The target is a bacterial stress-response A/B barrel domain-containing protein: MINHGVVFTLKSDSVLSLEAFLTEALKLKKIDGLMDFQIVRETSPKNKFEFGLFMKFKNPKTYQYYNNHPDHVSFVQNIWIPNVEDFMEIDYEKIL

The starting binder is an antibody Fv: VH: EVQLVQSGAEVKKPGASVKVSCKASGYTFTEDFFYWVRQAPGQGLEWIGEIFKSGRYKNFNEKFKSRATLTVDTSTSTAYLELSSLRSEDTAVYYCAREDDEDYWGQGTLVTVSS VL: DIQMTQSPSSLSASVGDRVTITCKASQNIFGSLAWFQQKPGKAPKGLIRSANELESGVPSRFSGSGSGTDFTLTISSLQPEDFATYYCQQDYGAQTTFGQGTKVEIK

Predicted structure:
């Protein structure tokens, strides 16, 4: 099981509203192999990122399918890059 | 409540094809894999392949890739395995399974390949 | 392909015994290992996913441990209903593979 998370903040002058951005992000849920999709809001004042996308993949092959999927590529080019100010990714597995 | 019900036993001649169905019922499915496993008499488990619920993502055991077809009919919540060019070595119980929050298996379908 | 080797191939034990079955992967699969139980004439049943997570309804006497290449299924106090064949499975690689199975017989 591969866990993929990204935490991010939108540009102050982003073209899309938060609601419109998150609506576009939710469409990623339809990509085969993507499981347990969550869009989350940061609640701690200690973190500089405001939001997160979290998802799971059964194995590396389904993760690669997601990364290369046209809908994911289009989201990155047309929605993510124009509107996201800063982000951090983490890919992880459970140790304990 | 959750059930995977497979089609009945089949007897086939060498060179024929078989299509086994696996109907899911009793729950709502959002992020699911169907996978197929077979077990020859007295033998262990052998993975055939997997398909995601939309049917676009598929992956096969290389041994079966040229002869196996996996499909899903989402309107009936039914997965299908078709295996072509059957030989006597294909005699086995064929299981469908799915993995979501819980692990579920069909009852098995005996496919006998003999003249 | 990632080969999975189980040990032992079979064992006999008494009710109440602690039973340990091992599974070794030919390369690192991290925690991508499942354990299945199969009784004669029945479909397999999932016991453990992700190396150490019990499936719903599985008795707490079953536990899984390990990561990387070496994995263990433990039955802390063997019961009569635990007579079965046990399989490990990896789903990390491009090809899903099972171990050859371990038959557990109750004396």
């Amino acid at each position: 099981m591969i866990n993929h998370g990204v935490v991010f903040t939108l540009k102050s002058d982003s073209v899309l509203s938060l609601e419109a951005f998150l609506t576009e992000a939710l469409k990623l849920k339809k990509i085969d192999g993507l499981m347990d999709f969550q869009i989350v809001r940061e609640t701690s004042p200690k973190n500089k990122f405001e939001f997160g996308l979290f998802m799971k993949f059964k194995n590396p092959k389904t993760y690669q399918y997601y990364n290369n999927h046209p809908d994911h590529v289009s989201f990155v080019q047309n929605i993510w890059i124009p509107n996201v100010e800063d982000f951090m990714e983490i890919d992880y597995e459970k140790i304990l | 409540e959750v059930q995977l019900v497979q089609s009945g036993a089949e007897v086939k001649k060498p060179g024929a094809s078989v299509k086994v169905s696996c109907k899911a019922s009793g729950y709502t499915f959002t992020e699911d894999f169907f996978y197929w496993v077979r077990q020859a008499p007295g033998q262990g488990l052998e993975w055939i392949g997997e398909i995601f619920k939309s049917g676009r993502y598929k992956n096969f055991n290389e041994k079966f890739k040229s002869r196996a077809t996996l499909t899903v009919d989402t309107s009936t919540s039914t997965a299908y395995l078709e295996l072509s060019s059957l030989r006597s070595e294909d005699t086995a119980v064929y299981y469908c399974a799915r993995e979501d929050d819980e692990d579920y298996w069909g009852q098995g379908t005996l496919v006998t390949v003999s003249s | 392909d990632i080969q999975m080797t189980q040990s032992p191939s079979s064992l006999s034990a008494s009710v109440g015994d602690r039973v340990t079955i091992t599974c070794k992967a030919s390369q690192n699969i991290f925690g991508s290992l499942a354990w299945f139980q199969q009784k004669p004439g029945k479909a397999p049943k999932g016991l453990i996913r992700s190396a150490n997570e019990l499936e719903s309804g599985v008795p707490s006497r079953f536990s899984g441990s390990g990561s990387g290449t070496d994995f263990t299924l433990t039955i802390s106090s063997l019961q009569p209903e635990d007579f079965a064949t046990y399989y490990c499975q990896q789903d990390y690689g491009a090809q899903t593979t099972f171990g050859q199975g371990t038959k557990v017989e109750i004396k």

Numbering is sequential along each chain. Binder residues carry VH or VL, and all others are the target's. Every structure and binding outcome here is computed rather than measured.

The site is largely loops, rich in charged residues. VH covers the loop from D32 to D36 and the stretch from K58 into the helix bearing K61, T62 and Y65. VL meets P60 and the C-terminal E93 and K94. Each mutant is built on, and compared with, the best design so far, called the parent.

## Mutant 1

VH F29S and VL N52F replace residues with no steady target contact. The mutant should bind more avidly than the starting design, and becomes the parent.

VL F52, in CDR-L2, packs against K94, I95 and L96, while VH S29 stays out of contact. Covering this greasy tail with a ring plausibly explains the gain, though the substitutions are not tested separately.

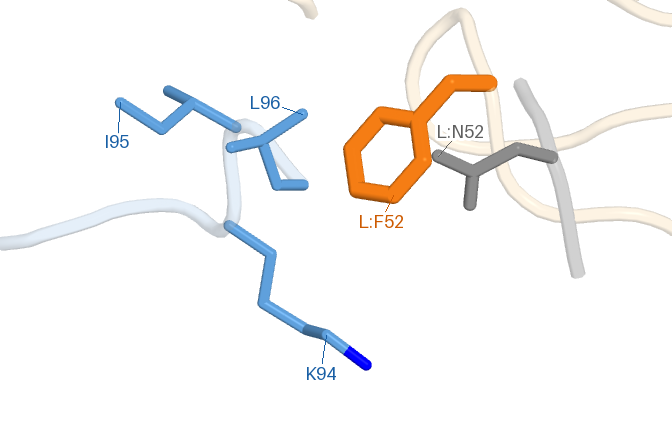
VL N52F beside K94, I95 and L96, with the old side chain gray, the new one orange and target residues blue. In every panel, a dashed line is a polar contact in that particular model; the text follows the consensus of the predictions, so the two can differ.

## Mutant 2

VH R56K shortens an arginine that salt-bridges D32 and hydrogen-bonds to the K30 backbone. VL S32R and VL S50F enlarge serines that graze M1, the former also E93. Predicted binding deteriorates sharply.

No reliable binding mode emerges. Two bulky replacements near M1 may crowd the interface.

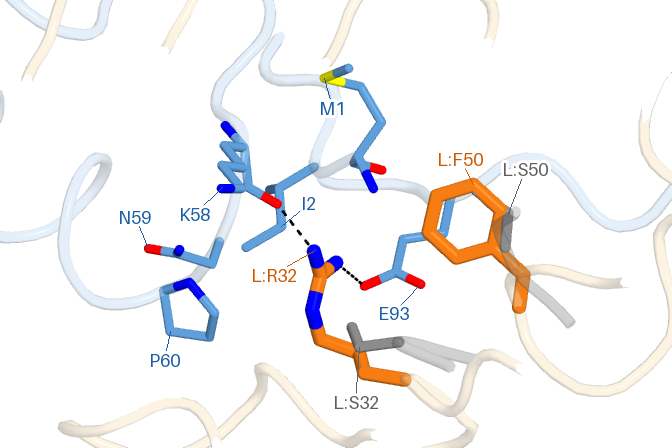
VL S32R and VL S50F with M1, I2, P60 and E93.

## Mutant 3

VH E50W removes salt bridges to K58 and K61, VH S54Y replaces a serine hydrogen-bonded to D32, and VL G93R adds a side chain beside K61. Against the parent, this variant is expected to bind far more weakly.

Its placement is uncertain. Removing an acid and adding a base near the lysines probably spoils the charge match, and all three replacements need more room.

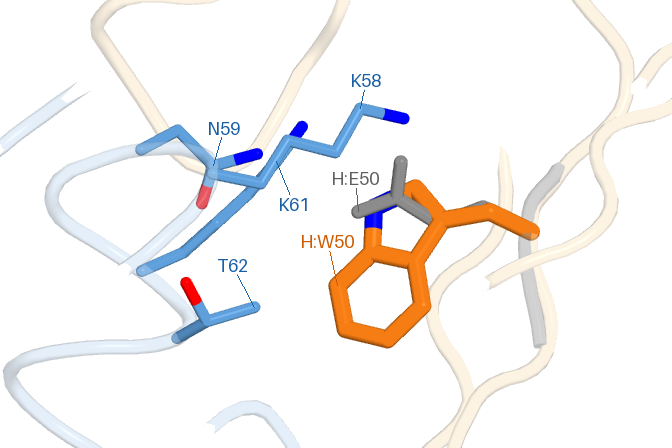
VH E50W, overlaid on the parent's pose, with K58, N59, K61 and T62.

## Mutant 4

VL D91F, VL Y92H and VL G93S rework CDR-L3. The aspartate pairs with K58 and K61 and hydrogen-bonds to N59, the tyrosine rests on P60, and the glycine brushes K61. The combination is predicted to be strongly unfavorable.

The model settles on no convincing complex. Phenylalanine cannot balance lysine charges, which may be the main cost.

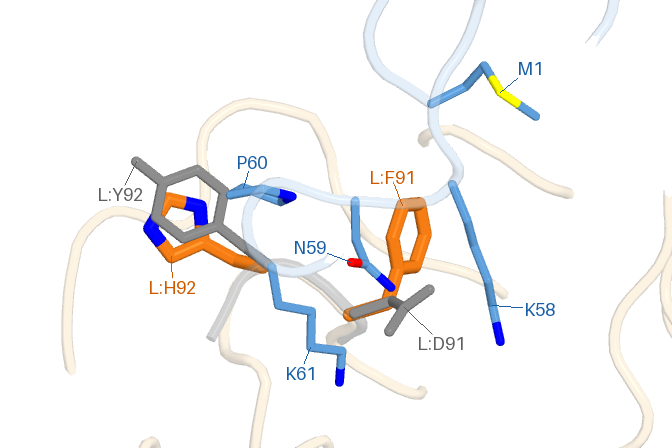
VL D91F and VL Y92H, overlaid on the parent's pose, with K58, N59, P60 and K61.

## Mutant 5

VL S50A trims the serine near M1, while VL D91T and VL Y92T replace the same lysine-binding acid and the ring on P60. This mutant should bind much less avidly than the parent.

Again the pose is unresolved. Threonine is small, so the loss of charge and ring surface is a likelier explanation than crowding.

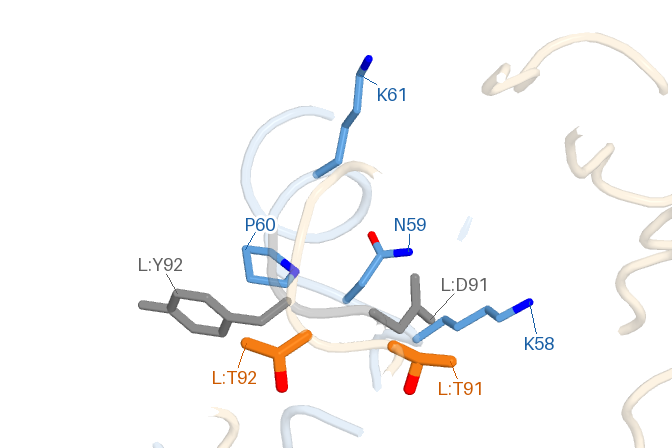
VL D91T and VL Y92T with K58, N59, P60 and K61.

## Mutant 6

VH E31K reverses a charge that lies against M35 and near the like-charged D36. VH E102D alters a noncontacting residue, and VL F52Y adds a hydroxyl to the ring on K94, I95 and L96. Modelled binding deteriorates.

VH K31 gains a salt bridge to D36, but VH E50 loses its bridge to K61. VL Y52 hydrogen-bonds to the L96 backbone and packs only on that residue. The new polar contacts apparently fail to repay the losses.

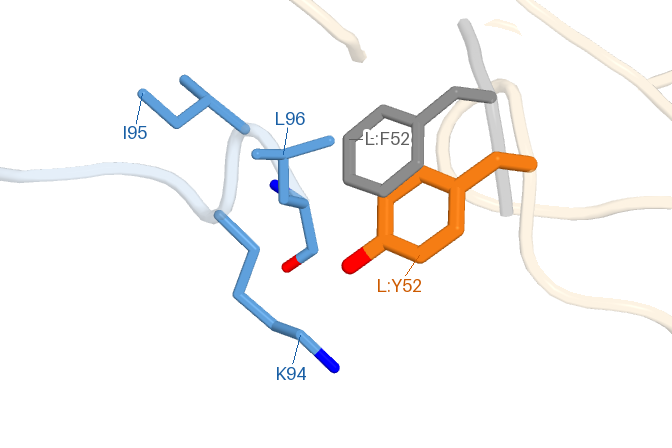
VL F52Y with K94, I95 and L96.

## Mutant 7

VH R56Y removes the arginine that holds D32 and K30. VH Y57F strips the hydroxyl from a ring lying on D32, T62 and Y65. VL G31L replaces a glycine whose backbone bonds to E93. The variant is predicted to bind far more weakly.

No dependable pose results. Losing the positive charge beside D32 could hurt, as could stiffening CDR-L1.

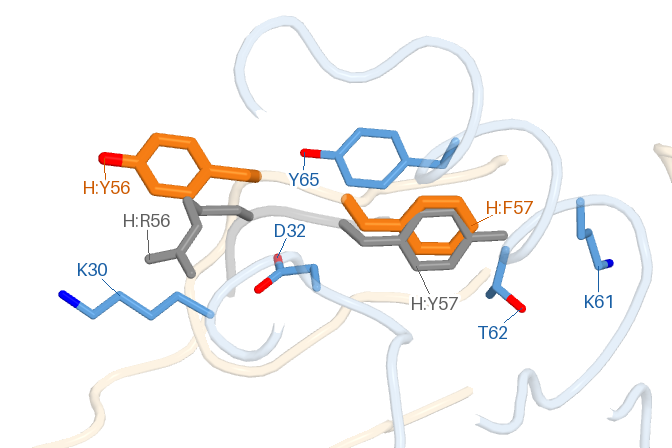
VH Y57F and VH R56Y with K30, D32, T62 and Y65.

## Mutant 8

VH F52M and VH S54G change the ring on D32 and G33 and the hydroxyl bonded to D32. VH E99D shortens an acid paired with K58, and VL Y92L replaces the ring on P60. Together they are computed to be highly unfavorable.

The complex is poorly defined. With several contacts disturbed at once, no single substitution can be blamed.

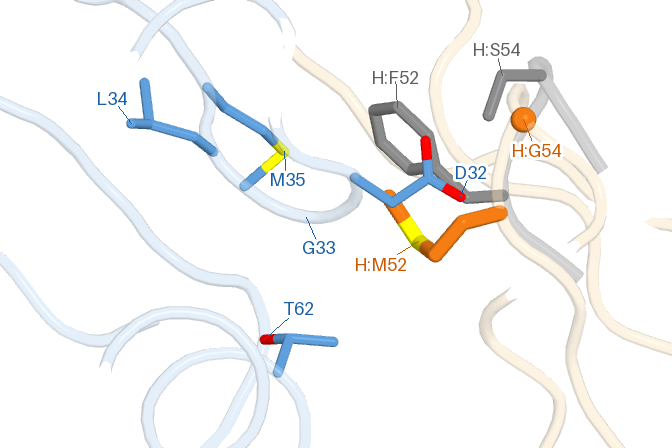
VH F52M and VH S54G with D32, G33, L34 and M35.

## Mutant 9

VH R56K again replaces the arginine at D32. VL F30R and VL S32H change CDR-L1 residues that skim E93, the latter also M1, and VL A94D puts an acid near K61. The mutant should bind more avidly, and becomes the parent.

VL R30 salt-bridges E93. VL H32 packs among I2, N59 and E93, hydrogen-bonding to E93 and the K58 backbone. These gains seem to outweigh the losses: VH K56 keeps only a backbone bond to D32, and VH E50 releases K58. VH R56K alone is thus unlikely to explain mutant 2.

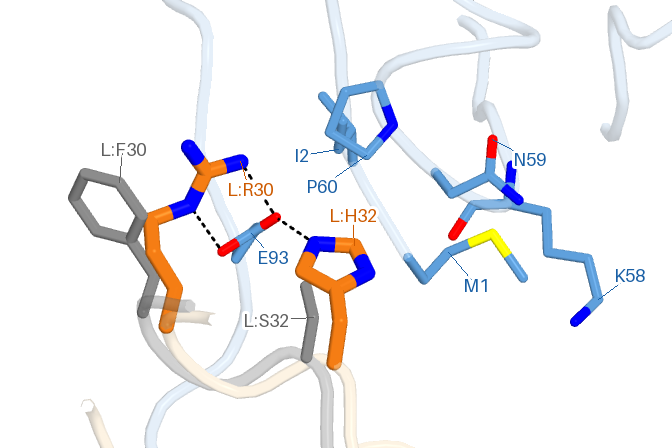
VL S32H and VL F30R with I2, K58, N59 and E93.

## Mutant 10

VL R30L removes the new bridge to E93, VL D91Q neutralizes the partner of K58, and VL Y92V shrinks the side chain on P60. Predicted binding falls steeply.

The model cannot place this Fv with confidence. Glutamine remains polar, suggesting that hydrogen bonding is a poor stand-in for charge, although the other substitutions may contribute.

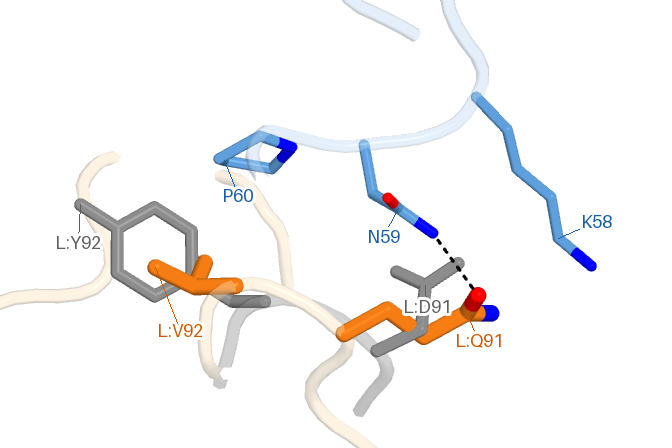
VL D91Q and VL Y92V with K58, N59 and P60.

## Mutant 11

VH Y57F changes the ring on D32, T62 and Y65, and VL D91H the acid on K58. VL S50G and VL D94L replace marginal contacts with M1 and K61. The variant should bind far more weakly than the parent.

No clear pose appears. Removing two acids near the lysines is a likely cause, leaving the effect of VH Y57F uncertain.

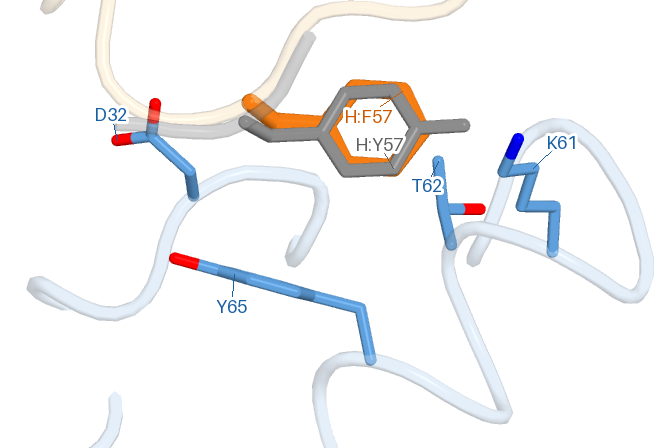
VH Y57F with D32, K61, T62 and Y65.

## Mutant 12

VH F52H and VH K56R change residues touching D32, the former also G33. VL F52M replaces the ring on the C-terminal tail, and VL D94E lengthens the acid near K61. The set is predicted to be roughly neutral, so the parent stays.

VH H52 hydrogen-bonds to D32 and VH R56 restores its salt bridge. However, VL M52 only grazes I95, and VL E53 loses its bridge to K94. Gains at one end may cancel losses at the other.

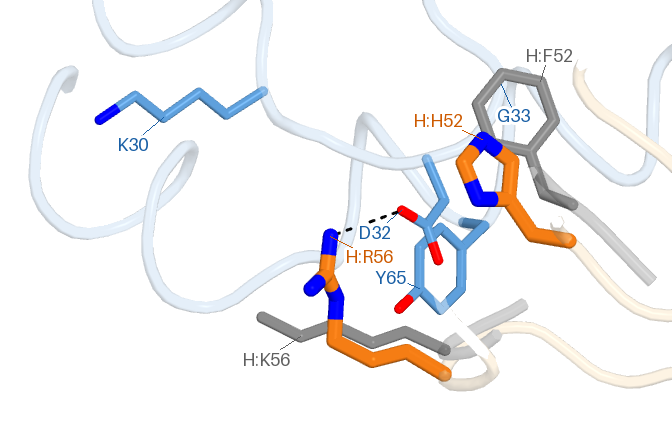
VH F52H and VH K56R with K30, D32, G33 and Y65.

## Mutant 13

VH F52K replaces the ring on D32 and G33. VH G55Y and VH N59D alter residues with slight contact to D32 and K61, respectively, and VL Y92W enlarges the ring on P60. This mutant should bind much less avidly.

Its docking is unreliable. The new charges look complementary on paper, so shape may be the problem: CDR-H2 loses a flat ring and a flexible glycine.

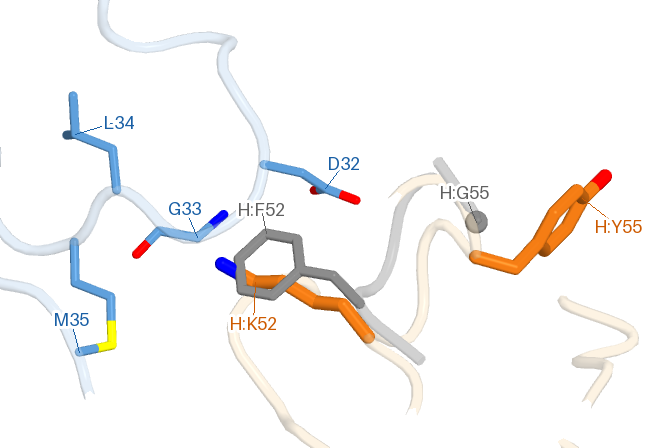
VH F52K and VH G55Y with D32, G33, L34 and M35.

## Mutant 14

VH E31K again reverses the charge near D36, and VH F33Y adds a hydroxyl to a ring on K58 and T62. VL H32N replaces the histidine among I2, N59 and E93, and VL Q95P a noncontacting glutamine. Computed binding deteriorates.

VH K31 bridges to D36, but VH Y33 leaves T62. VL N32 bonds only to the M1 backbone, and VL R30 loses E93. The weakened hold on E93 probably matters.

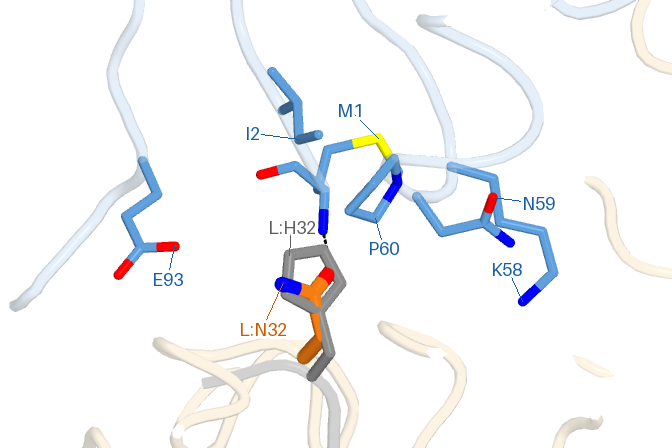
VL H32N with M1, I2, N59 and E93.

## Mutant 15

VH E31K, at the glutamate beside M35 and D36, now accompanies VH K53S, VH D103I and VL Q95E, all at positions without steady contact. The variant is expected to bind more tightly, and becomes the parent.

This time VH K31 hydrogen-bonds to the backbones of K29 and L34, and VL E95 lightly touches K61. Relieving repulsion with D36 may help, but mutants 6 and 14 show that VH E31K guarantees no gain.

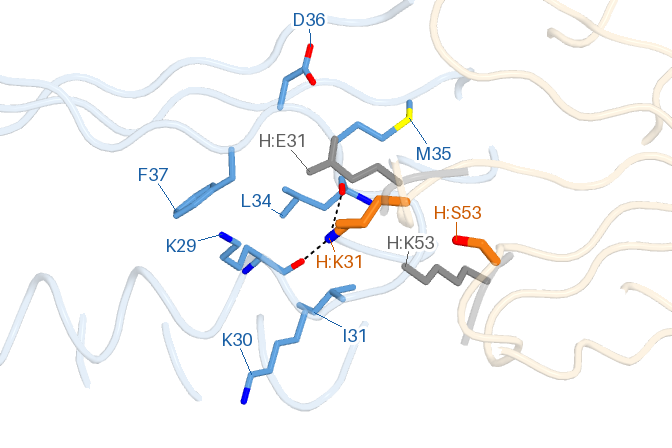
VH E31K and VH K53S with K29, L34, M35 and D36.

## Mutant 16

VH D32Y changes a noncontacting residue, VH Y35I one that brushes K58, and VH E50D shortens the acid paired with K61. The combination is predicted to be favorable, and is kept.

None of the new residues makes a firm contact. Instead, VH N59 hydrogen-bonds to and packs on K61, and VH F52 reaches M35, while VH E99 and VL D91 lose some packing. The benefit may be indirect, as the contacts do not clearly explain it.

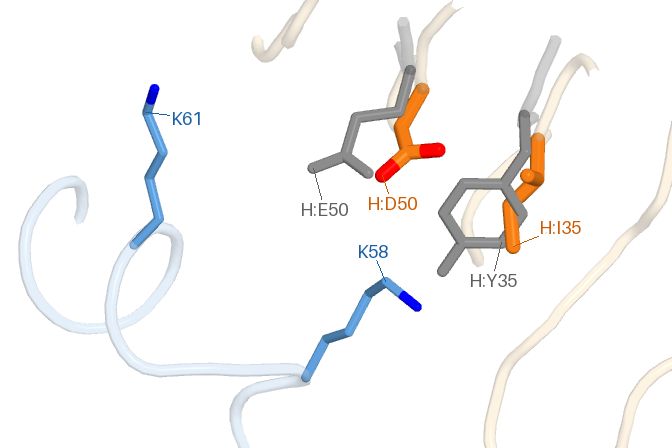
VH E50D and VH Y35I with K58 and K61.

## What the target wants

Mutant 16 is the best design, predicted to bind far better than the starting Fv. It carries the substitutions of mutants 1, 9, 15 and 16: VH: EVQLVQSGAEVKKPGASVKVSCKASGYTSTKYFFIWVRQAPGQGLEWIGDIFSSGKYKNFNEKFKSRATLTVDTSTSTAYLELSSLRSEDTAVYYCAREDDEIYWGQGTLVTVSS VL: DIQMTQSPSSLSASVGDRVTITCKASQNIRGHLAWFQQKPGKAPKGLIRSAFELESGVPSRFSGSGSGTDFTLTISSLQPEDFATYYCQQDYGDETTFGQGTKVEIK

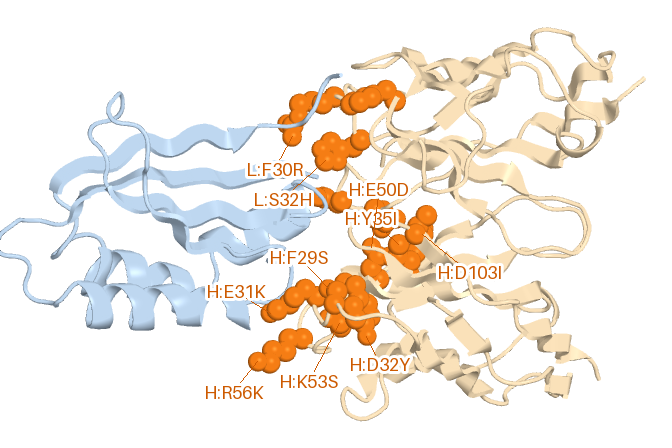
The final complex, with the target pale blue, the binder pale orange and side chains changed from the start as orange spheres.

The predictions favor acids around K58, supplied by VL D91 and VH E99, and a ring on P60 from VL Y92. Every mutant replacing either of these VL residues fares far worse, though always alongside other substitutions.

Around D32, they favor a ring at VH 52, a small hydrogen-bonding serine at VH 54 and a basic residue at VH 56. VH Y57 and VH F33 extend the aromatic cover toward T62. Near the C-terminus, the preferred design offers VL R30 and VL H32 to E93, VL E53 to K94, and the nonpolar ring of VL F52 to I95 and L96.

The models argue against stripping CDR-L3 of its acid, forcing bulky residues into serine and glycine positions, and trading broad packing for an isolated polar contact.